How can a small helical protein hold on to a surface where greasy side chains, exposed backbone and clusters of negative charge lie side by side? Each calls for different chemistry, and polar groups that give up water generally need new partners. This is the problem posed by a site on a DUF2185 domain-containing protein, the target of a 91-residue minibinder.

Target sequence: MEKWTFPDPPNVAVFLDRGIVTRGDWIAYVSHDDDDGAWQFHTSETGPVDEGDAMIVSLQSVLRRDESLLALADLPEGWHAWRTSKSSPWQRAKSRPASSNDNE

Starting binder sequence: DGGIEPSDIYKLLLIINFLDDYLDRGEQGSAVFRSAVNRAAIILKRYESQGNGAIIKVLELLEEYQRNGSVDVEELKSALKTLFRALKALQ

Here is the predicted structure of the unmutated complex.
């Protein structure tokens, strides 16, 4: 019934702002980093994050919290996504400078 | 220390806390622990040439874990503490 659509296994370690778990804050920003392949999930308060304000969880546990993330399963490494409210559709863009164009 | 990207410091501090917690619970055999180890090794490898003893020691132990599926828990915990302190000093 349920199909895993992410390229990463469900048990891959991902970064998550702690307020998403502790306060139920909604996920506003997602990064799929090209330098280490990491996924990061942040609230609308995106900025420098003290390590005490974040945690590591499995990718599967984040998806259980917010099914809208399924729309980002094909977000390539080096891309990020954002939305302006919990009910807004995700927007995405490449986060790397154009001068680091690997597909040419 | 001199020349570690702030985003890498942030990620490493988070990973160290996670690994230490799992080691305390005896859960270093879990798939998520292995995933976190792999992440840390990728990051630390970028800075290996700086010759920082704390980075080198943790990286060696993580690579041992990657090869063998096991590592001396107390040795890794001690190395992680040393690296954590060094990274905090850079913030």
């Amino acid at each position: 019934m349920e199909k895993w659509t992410f390229p990463d296994p469900p048990n891959v370690a991902v970064f998550l702002d702690r307020g998403i778990v502790t306060r139920g804050d909604w996920i506003a920003y997602v990064s799929h980093d090209d330098d280490d392949g990491a996924w990061q999930f942040h609230t609308s308060e995106t900025g420098p994050v003290d390590e005490g304000d974040a945690m590591i969880v499995s990718l599967q546990s984040v998806l259980r919290r917010d099914e809208s993330l399924l729309a980002l399963a094909d977000l390539p490494e080096g891309w990020h996504a954002w939305r302006t409210s919990k009910s807004s559709p995700w927007q995405r863009a490449k986060s790397r400078p154009a001068s680091s164009n690997d597909n040419e | 220390d001199g020349g570690i990207e702030p985003s890498d410091i942030y990620k490493l501090l988070l990973i160290i806390n996670f690994l230490d917690d799992y080691l305390d619970r005896g859960e270093q055999g879990s798939a998520v622990f292995r995933s976190a180890v792999n992440r840390a090794a990728i990051i630390l490898k970028r800075y290996e040439s700086q010759g920082n003893g704390a980075i080198i020691k943790v990286l060696e132990l993580l690579e041992e874990y990657q090869r063998n599926g096991s590592v001396d828990v107390e040795e890794l915990k001690s190395a992680l503490k040393t690296l954590f302190r060094a990274l905090k000093a850079l913030q």

Every structure and outcome here reflects a computed view of the interface, not a laboratory measurement. Each candidate is built on the best design so far, called the baseline, and compared with it. Target residues are marked as such, and all others belong to the binder.

Problem 1. Would Lys11Thr with Ser35Val strengthen the binder's grip on the target?

Solution. No, the predicted grip is far weaker, and the baseline stays. Lys11, on helix 1, lies against target Phe15 and forms salt bridges with target Asp33, Asp35 and Asp36. Ser35, on helix 2, hydrogen-bonds to the backbone of target Ala13. Losing these polar links plausibly hurts, but the candidate has no reliable bound structure to inspect.

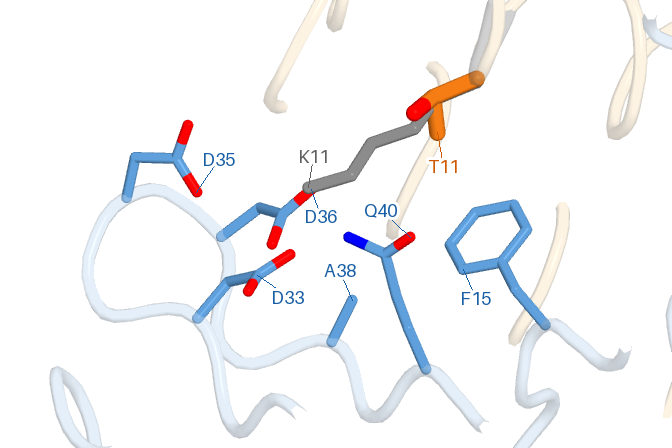
Lys11Thr laid onto the baseline's pose, with the old side chain gray, the new one orange and target residues, including Phe15, Asp33, Asp35 and Asp36, blue. Here and below, any dashes link polar atoms that lie close in one sampled model; only those that persist from model to model count as bonds in the text.

Problem 2. Does binding get worse or better with Val32Tyr and Arg46Asn?

Solution. Far worse, the prediction says, so neither is kept. On helix 2, Val32 touches target Ala13, while Arg46 engages both the charge and the backbone of target Asp35. Tyrosine adds bulk and asparagine removes a charge, but the binder's placement becomes too uncertain to say which matters.

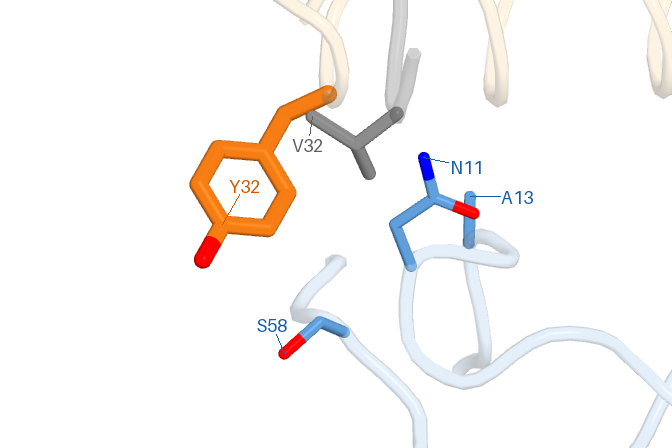
Val32Tyr beside target Asn11, Ala13 and Ser58.

Problem 3. Where does Leu13Arg with Phe18Trp stand relative to the baseline?

Solution. Far behind in predicted binding, and it is dropped. On helix 1, Leu13 rests against target Glu51 and Phe18 against target Ile56. The larger replacements may fit poorly, though no dependable complex emerges to confirm this.

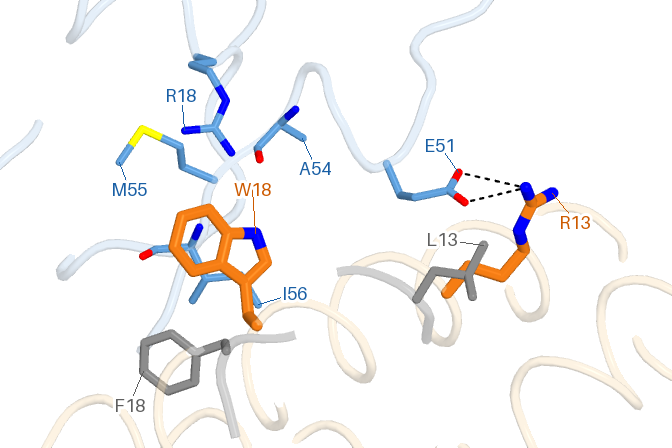
Leu13Arg and Phe18Trp near target Glu51, Ala54, Met55 and Ile56.

Problem 4. Does Lys11Asn with Ala31Ser sacrifice binding strength?

Solution. Yes, predicted strength falls, and the baseline holds. The binder's new Asn11 still touches target Phe15 but loses all three salt bridges. On helix 2, Ser31 adds a hydrogen bond to target Asn11, which alanine only touches. That gain apparently cannot repay the lost charge pairing.

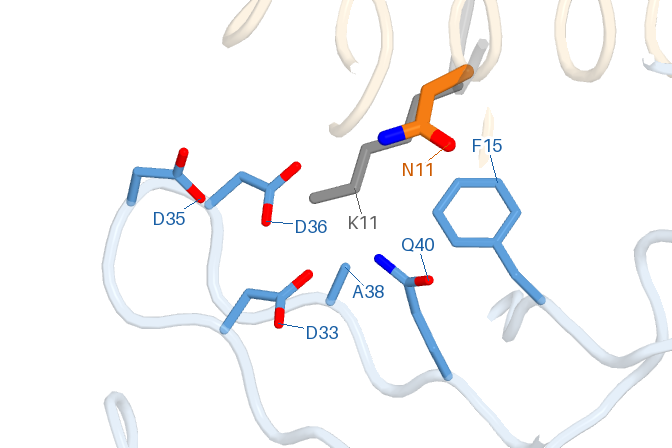
Lys11Asn among target Phe15, Asp33, Asp35 and Asp36.

Problem 5. What verdict would you give Glu5Lys with Tyr10Trp?

Solution. Favorable: predicted binding goes up, and this becomes the baseline. Glu5, in a loop, has no lasting target contact, whereas Lys5 forms a salt bridge with target Asp35. On helix 1, Trp10 keeps tyrosine's contacts with target Val49 and Asp50 and trades target Glu51 and Ala54 for target Phe15 and Gln40. The complementary charge, the broader ring or both could be responsible.

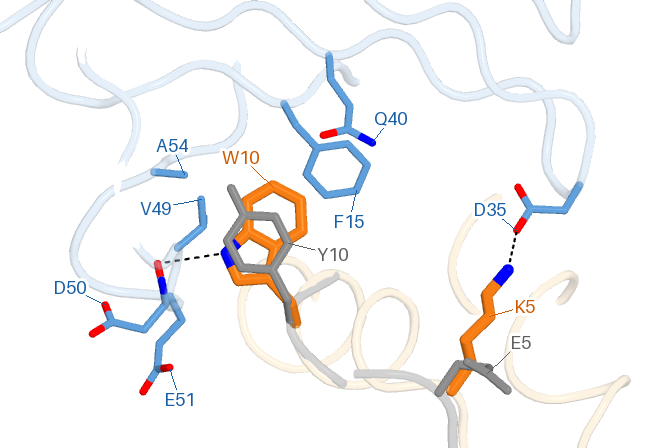
Glu5Lys and Tyr10Trp with target Phe15, Asp35, Gln40, Val49 and Asp50.

Problem 6. Would Leu14Phe with Ser35Arg tighten the binder's hold?

Solution. No, the modelled hold is much weaker, and both are discarded. Leu14, on helix 1, nestles among target Phe15, Glu51 and Ala54, while Ser35 lies against target Val12 and Ala13. Crowding is a reasonable guess, but the candidate yields no trustworthy bound arrangement.

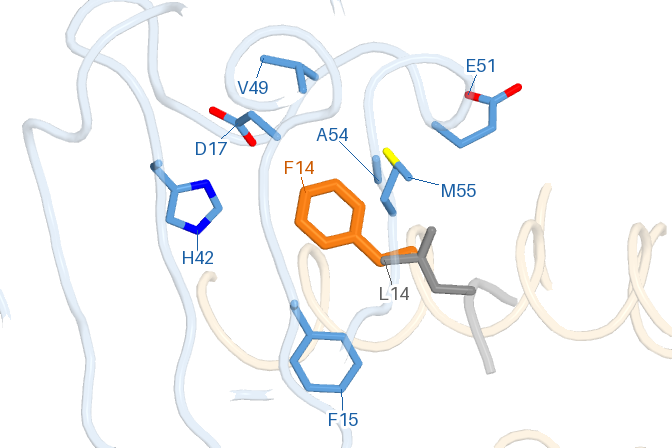
Leu14Phe near target Phe15, Glu51, Ala54 and Met55.

Problem 7. Is binding worse or better with Lys11Ile?

Solution. Much worse, by prediction, so lysine stays. Isoleucine keeps the contact with target Phe15 but cannot pair with the aspartates, and Trp10 loses touch with target Phe15 and Gln40. This lone substitution suggests that hydrophobic contact at position 11 is insufficient without the positive charge.

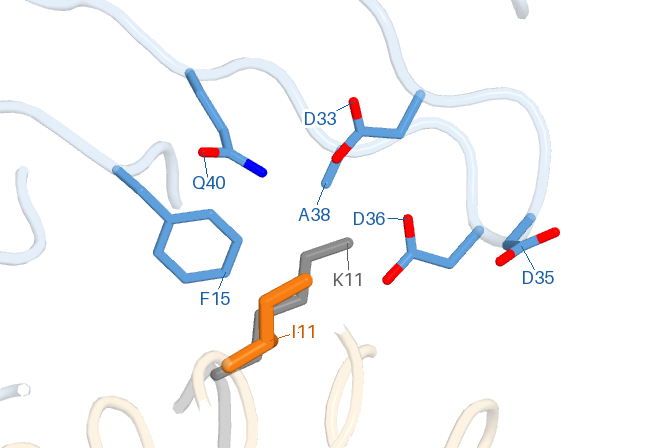
Lys11Ile with target Phe15, Asp33, Asp35 and Asp36.

Problem 8. Where does Lys5Ser with Val32Gln rank against the baseline?

Solution. Far behind in computed binding, so neither carries forward. Ser5 gives up the salt bridge to target Asp35. Val32 sits against target Ala13 and Ser58, whereas Gln32 only grazes target Asn11 and Ala13, and Ser35 loses its packing against target Ala13. Either substitution could account for the decline.

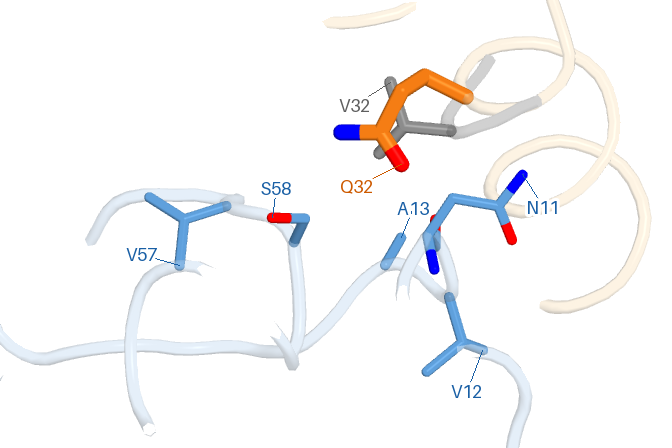
Val32Gln beside target Asn11, Ala13 and Ser58.

Problem 9. Does Arg39Gln cost binding strength?

Solution. No, predicted strength improves, giving a new baseline. Arg39, on helix 2, touches target Asp36 and Ala38 and hydrogen-bonds to the former's backbone. Gln39 bonds instead to the backbone of target Ala13, and Arg46 gains a salt bridge with target Asp36. Even near so many acids, a neutral amide that reaches the strand seems to serve better than another positive charge.

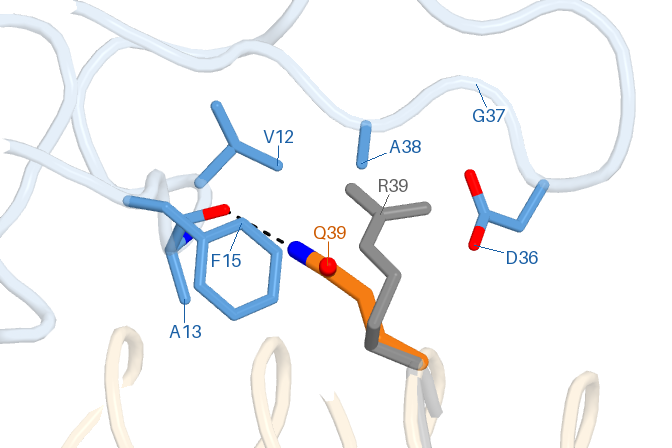
Arg39Gln with target Ala13, Asp36 and Ala38.

Problem 10. What is your verdict on Arg46Pro?

Solution. Neutral: predicted binding is about flat, and arginine stays. Proline loses the salt bridges to target Asp35 and Asp36 and the backbone hydrogen bond. Meanwhile Gln39 moves its backbone bond from target Ala13 to target Asp36, which Ile43 now touches too. This rearrangement may compensate, even though proline usually strains a helix.

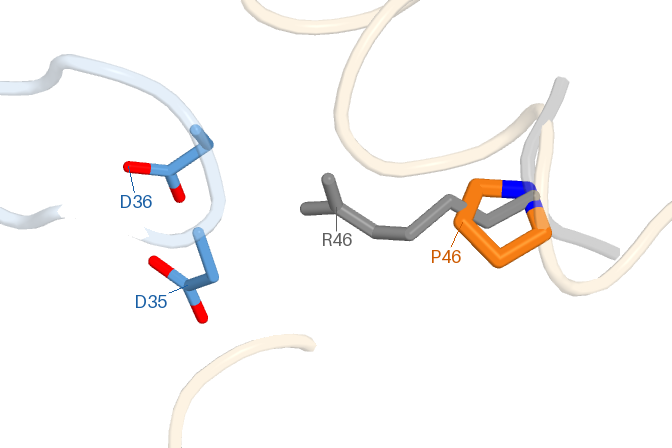
Arg46Pro beside target Asp35 and Asp36.

Problem 11. Would Ser7Ile with Leu14Val strengthen the grip?

Solution. Yes, modelled binding strengthens, and both enter the baseline. On helix 1, Ile7 just brushes target Gln40, where serine has no persistent contact. Val14 keeps leucine's contacts with target Phe15, Glu51 and Ala54 and adds target Met55 and Ile56. Lys88, on helix 4, also settles against target Glu51. The smaller valine may let the helix seat more closely, although neither substitution is tested alone.

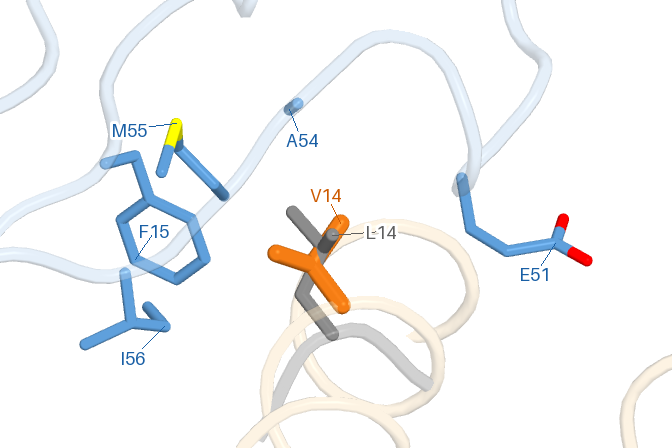
Leu14Val among target Phe15, Glu51, Ala54, Met55 and Ile56.

Problem 12. Do Ala41His and Ser70Asp make binding worse or better?

Solution. Most likely neither, according to the prediction, so the baseline stands. Position 41 on helix 2 and position 70 in a loop make no sustained target contact before or after, which probably explains the indifference.

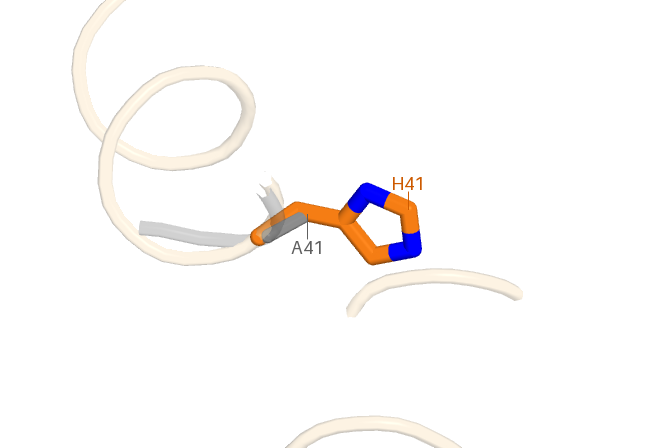
Ala41His, with no target residue close enough to be drawn.

Problem 13. Where does Ala40Met with Ala89Lys stand against the baseline?

Solution. About level in expected binding, and it is not adopted. Neither position 40 on helix 2 nor position 89 on helix 4 steadily engages the target with either side chain. Lys88 loses its packing against target Glu51, at no evident cost.

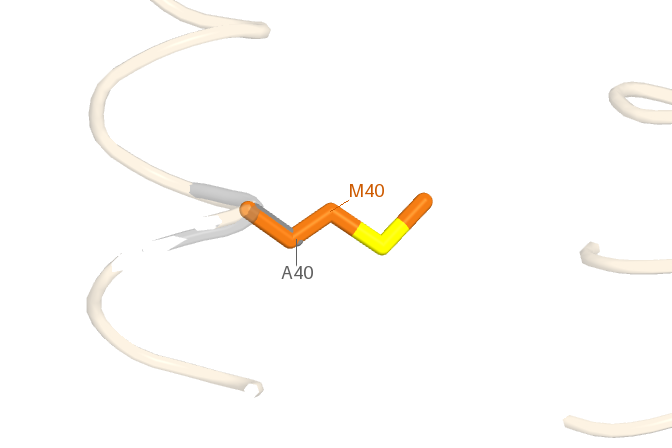
Ala40Met, with no target residue near enough to appear.

Problem 14. Does Ile15Met sacrifice binding strength?

Solution. No, predicted strength is roughly preserved, and the baseline is unchanged. Ile15, on helix 1, touches target Phe15 and Ile56, while methionine retains only the first. Keeping a hydrophobic group against that ring may be enough.

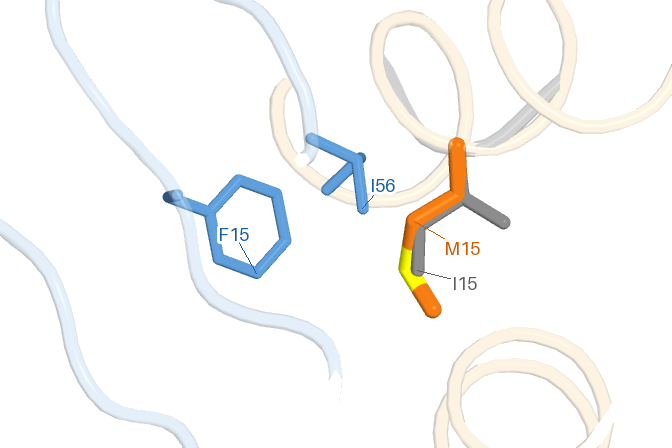
Ile15Met beside target Phe15 and Ile56.

Problem 15. What verdict does Ser35Val with Phe84Met deserve?

Solution. Unfavorable: computed binding drops sharply, and both are set aside. Val35 still touches target Val12 and Ala13 but has no hydroxyl to bond with the backbone. Ala31 loses target Asn11, while Val32 and Gln39 lose their links to target Ala13, with Gln39 turning to target Asp36. On helix 4, Met84 lacks phenylalanine's contact with target Glu51. Helix 2 appears to loosen, though either substitution may contribute.

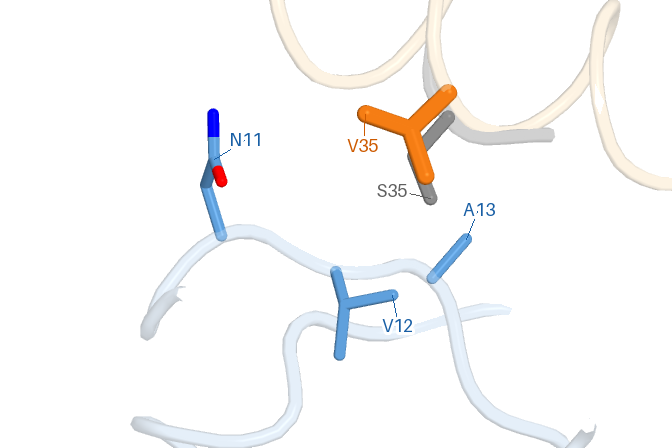
Ser35Val with target Asn11, Val12 and Ala13.

Problem 16. Would Phe18Trp with Ser35Leu give a firmer grip?

Solution. No, the predicted grip weakens greatly, and the baseline remains. Trp18 keeps the contact with target Ile56 and adds a hydrogen bond to its backbone. Leu35 touches target Asn11 and Val12 but loses the bond to target Ala13, and Ala31, Val32 and Gln39 lose the same links as in the previous candidate. The repetition points toward position 35, without clearing tryptophan.

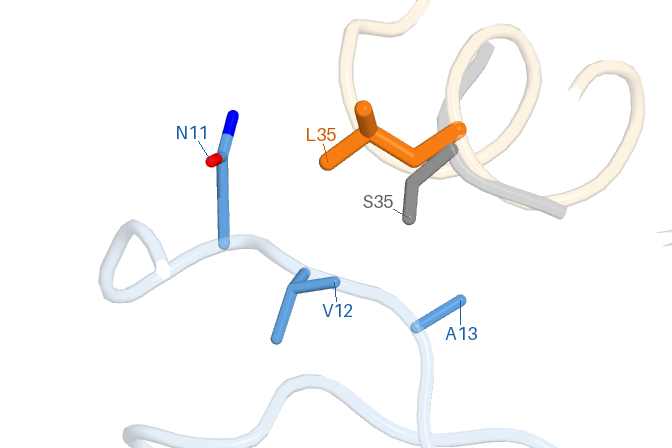
Ser35Leu with target Asn11, Val12 and Ala13.

Problem 17. Does binding get worse or better with Ile42Leu?

Solution. Most likely neither: predicted binding is about the same, and isoleucine stays. Both isomers lean on target Asp36 from helix 2, so the exact branching seems unimportant here.

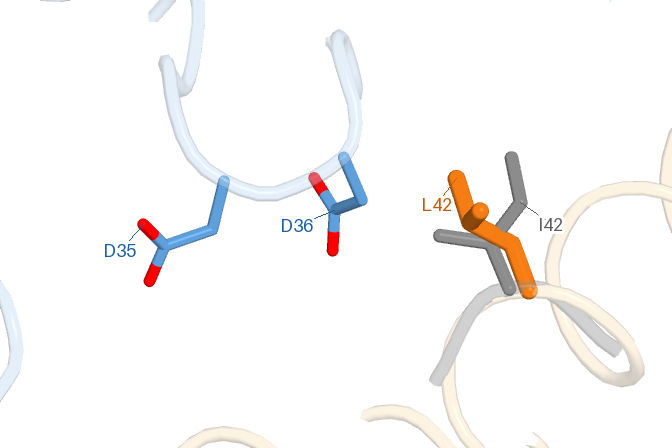
Ile42Leu beside target Asp35 and Asp36.

Problem 18. Where does Lys11Tyr with Arg46Ala stand relative to the baseline?

Solution. Far behind in predicted binding, and it is not kept. Tyr11 touches target Phe15 and Gln40 and hydrogen-bonds to target Asp33 and Gln40, but lysine's salt bridges are gone. Ala46 loses all of arginine's contacts, and Ile42 parts from target Asp36. Since proline is tolerated at position 46, the missing charge at 11 is the likelier cause.

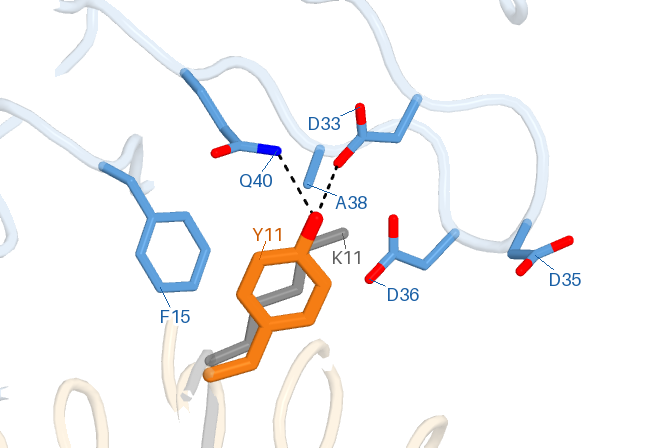
Lys11Tyr among target Phe15, Asp33, Asp36 and Gln40.

The best design overall is candidate 11, which carries Glu5Lys, Ser7Ile, Tyr10Trp, Leu14Val and Arg39Gln. Its interface is modelled with confidence, and it is predicted to bind far better than the start.

Final binder sequence: DGGIKPIDIWKLLVIINFLDDYLDRGEQGSAVFRSAVNQAAIILKRYESQGNGAIIKVLELLEEYQRNGSVDVEELKSALKTLFRALKALQ

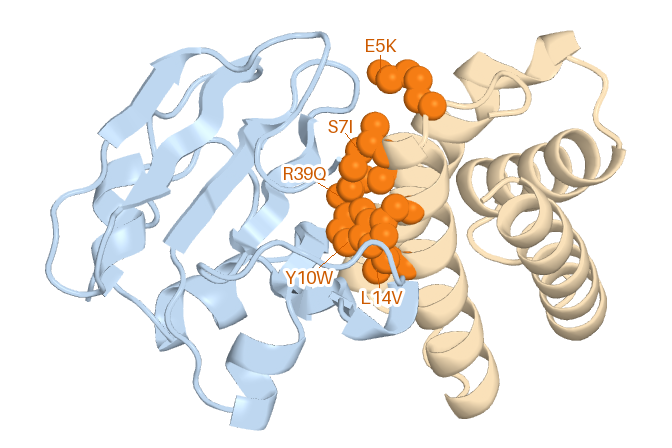
The whole final complex, with the target pale blue, the binder pale orange and the side chains that differ from the start as orange spheres.

The predictions favor a binder that meets three features of this target, mainly through helices 1 and 2. The acidic patch at target Asp33, Asp35 and Asp36 calls for well-placed positive charge, above all Lys11. Lys5 and Arg46 also pair there, although Arg46 appears dispensable. The hydrophobic surface around target Phe15, Val49, Ala54 and Ile56 is best served by Trp10, a compact Val14, isoleucine or methionine at 15, and Phe18, bearing in mind that Trp10 and Val14 each arrive with a second substitution. The backbone of target Ala13 favors neutral hydrogen-bonding partners, a small Ser35 and Gln39, with Val32 alongside.

The predictions argue against removing the charge at 11 or replacing the serine at 35. Candidates with larger side chains at 13, 14, 18 or 32 also fare poorly, though all of them carry a second change. Substitutions away from the interface, at 40, 41, 70 and 89, offer no predicted gain.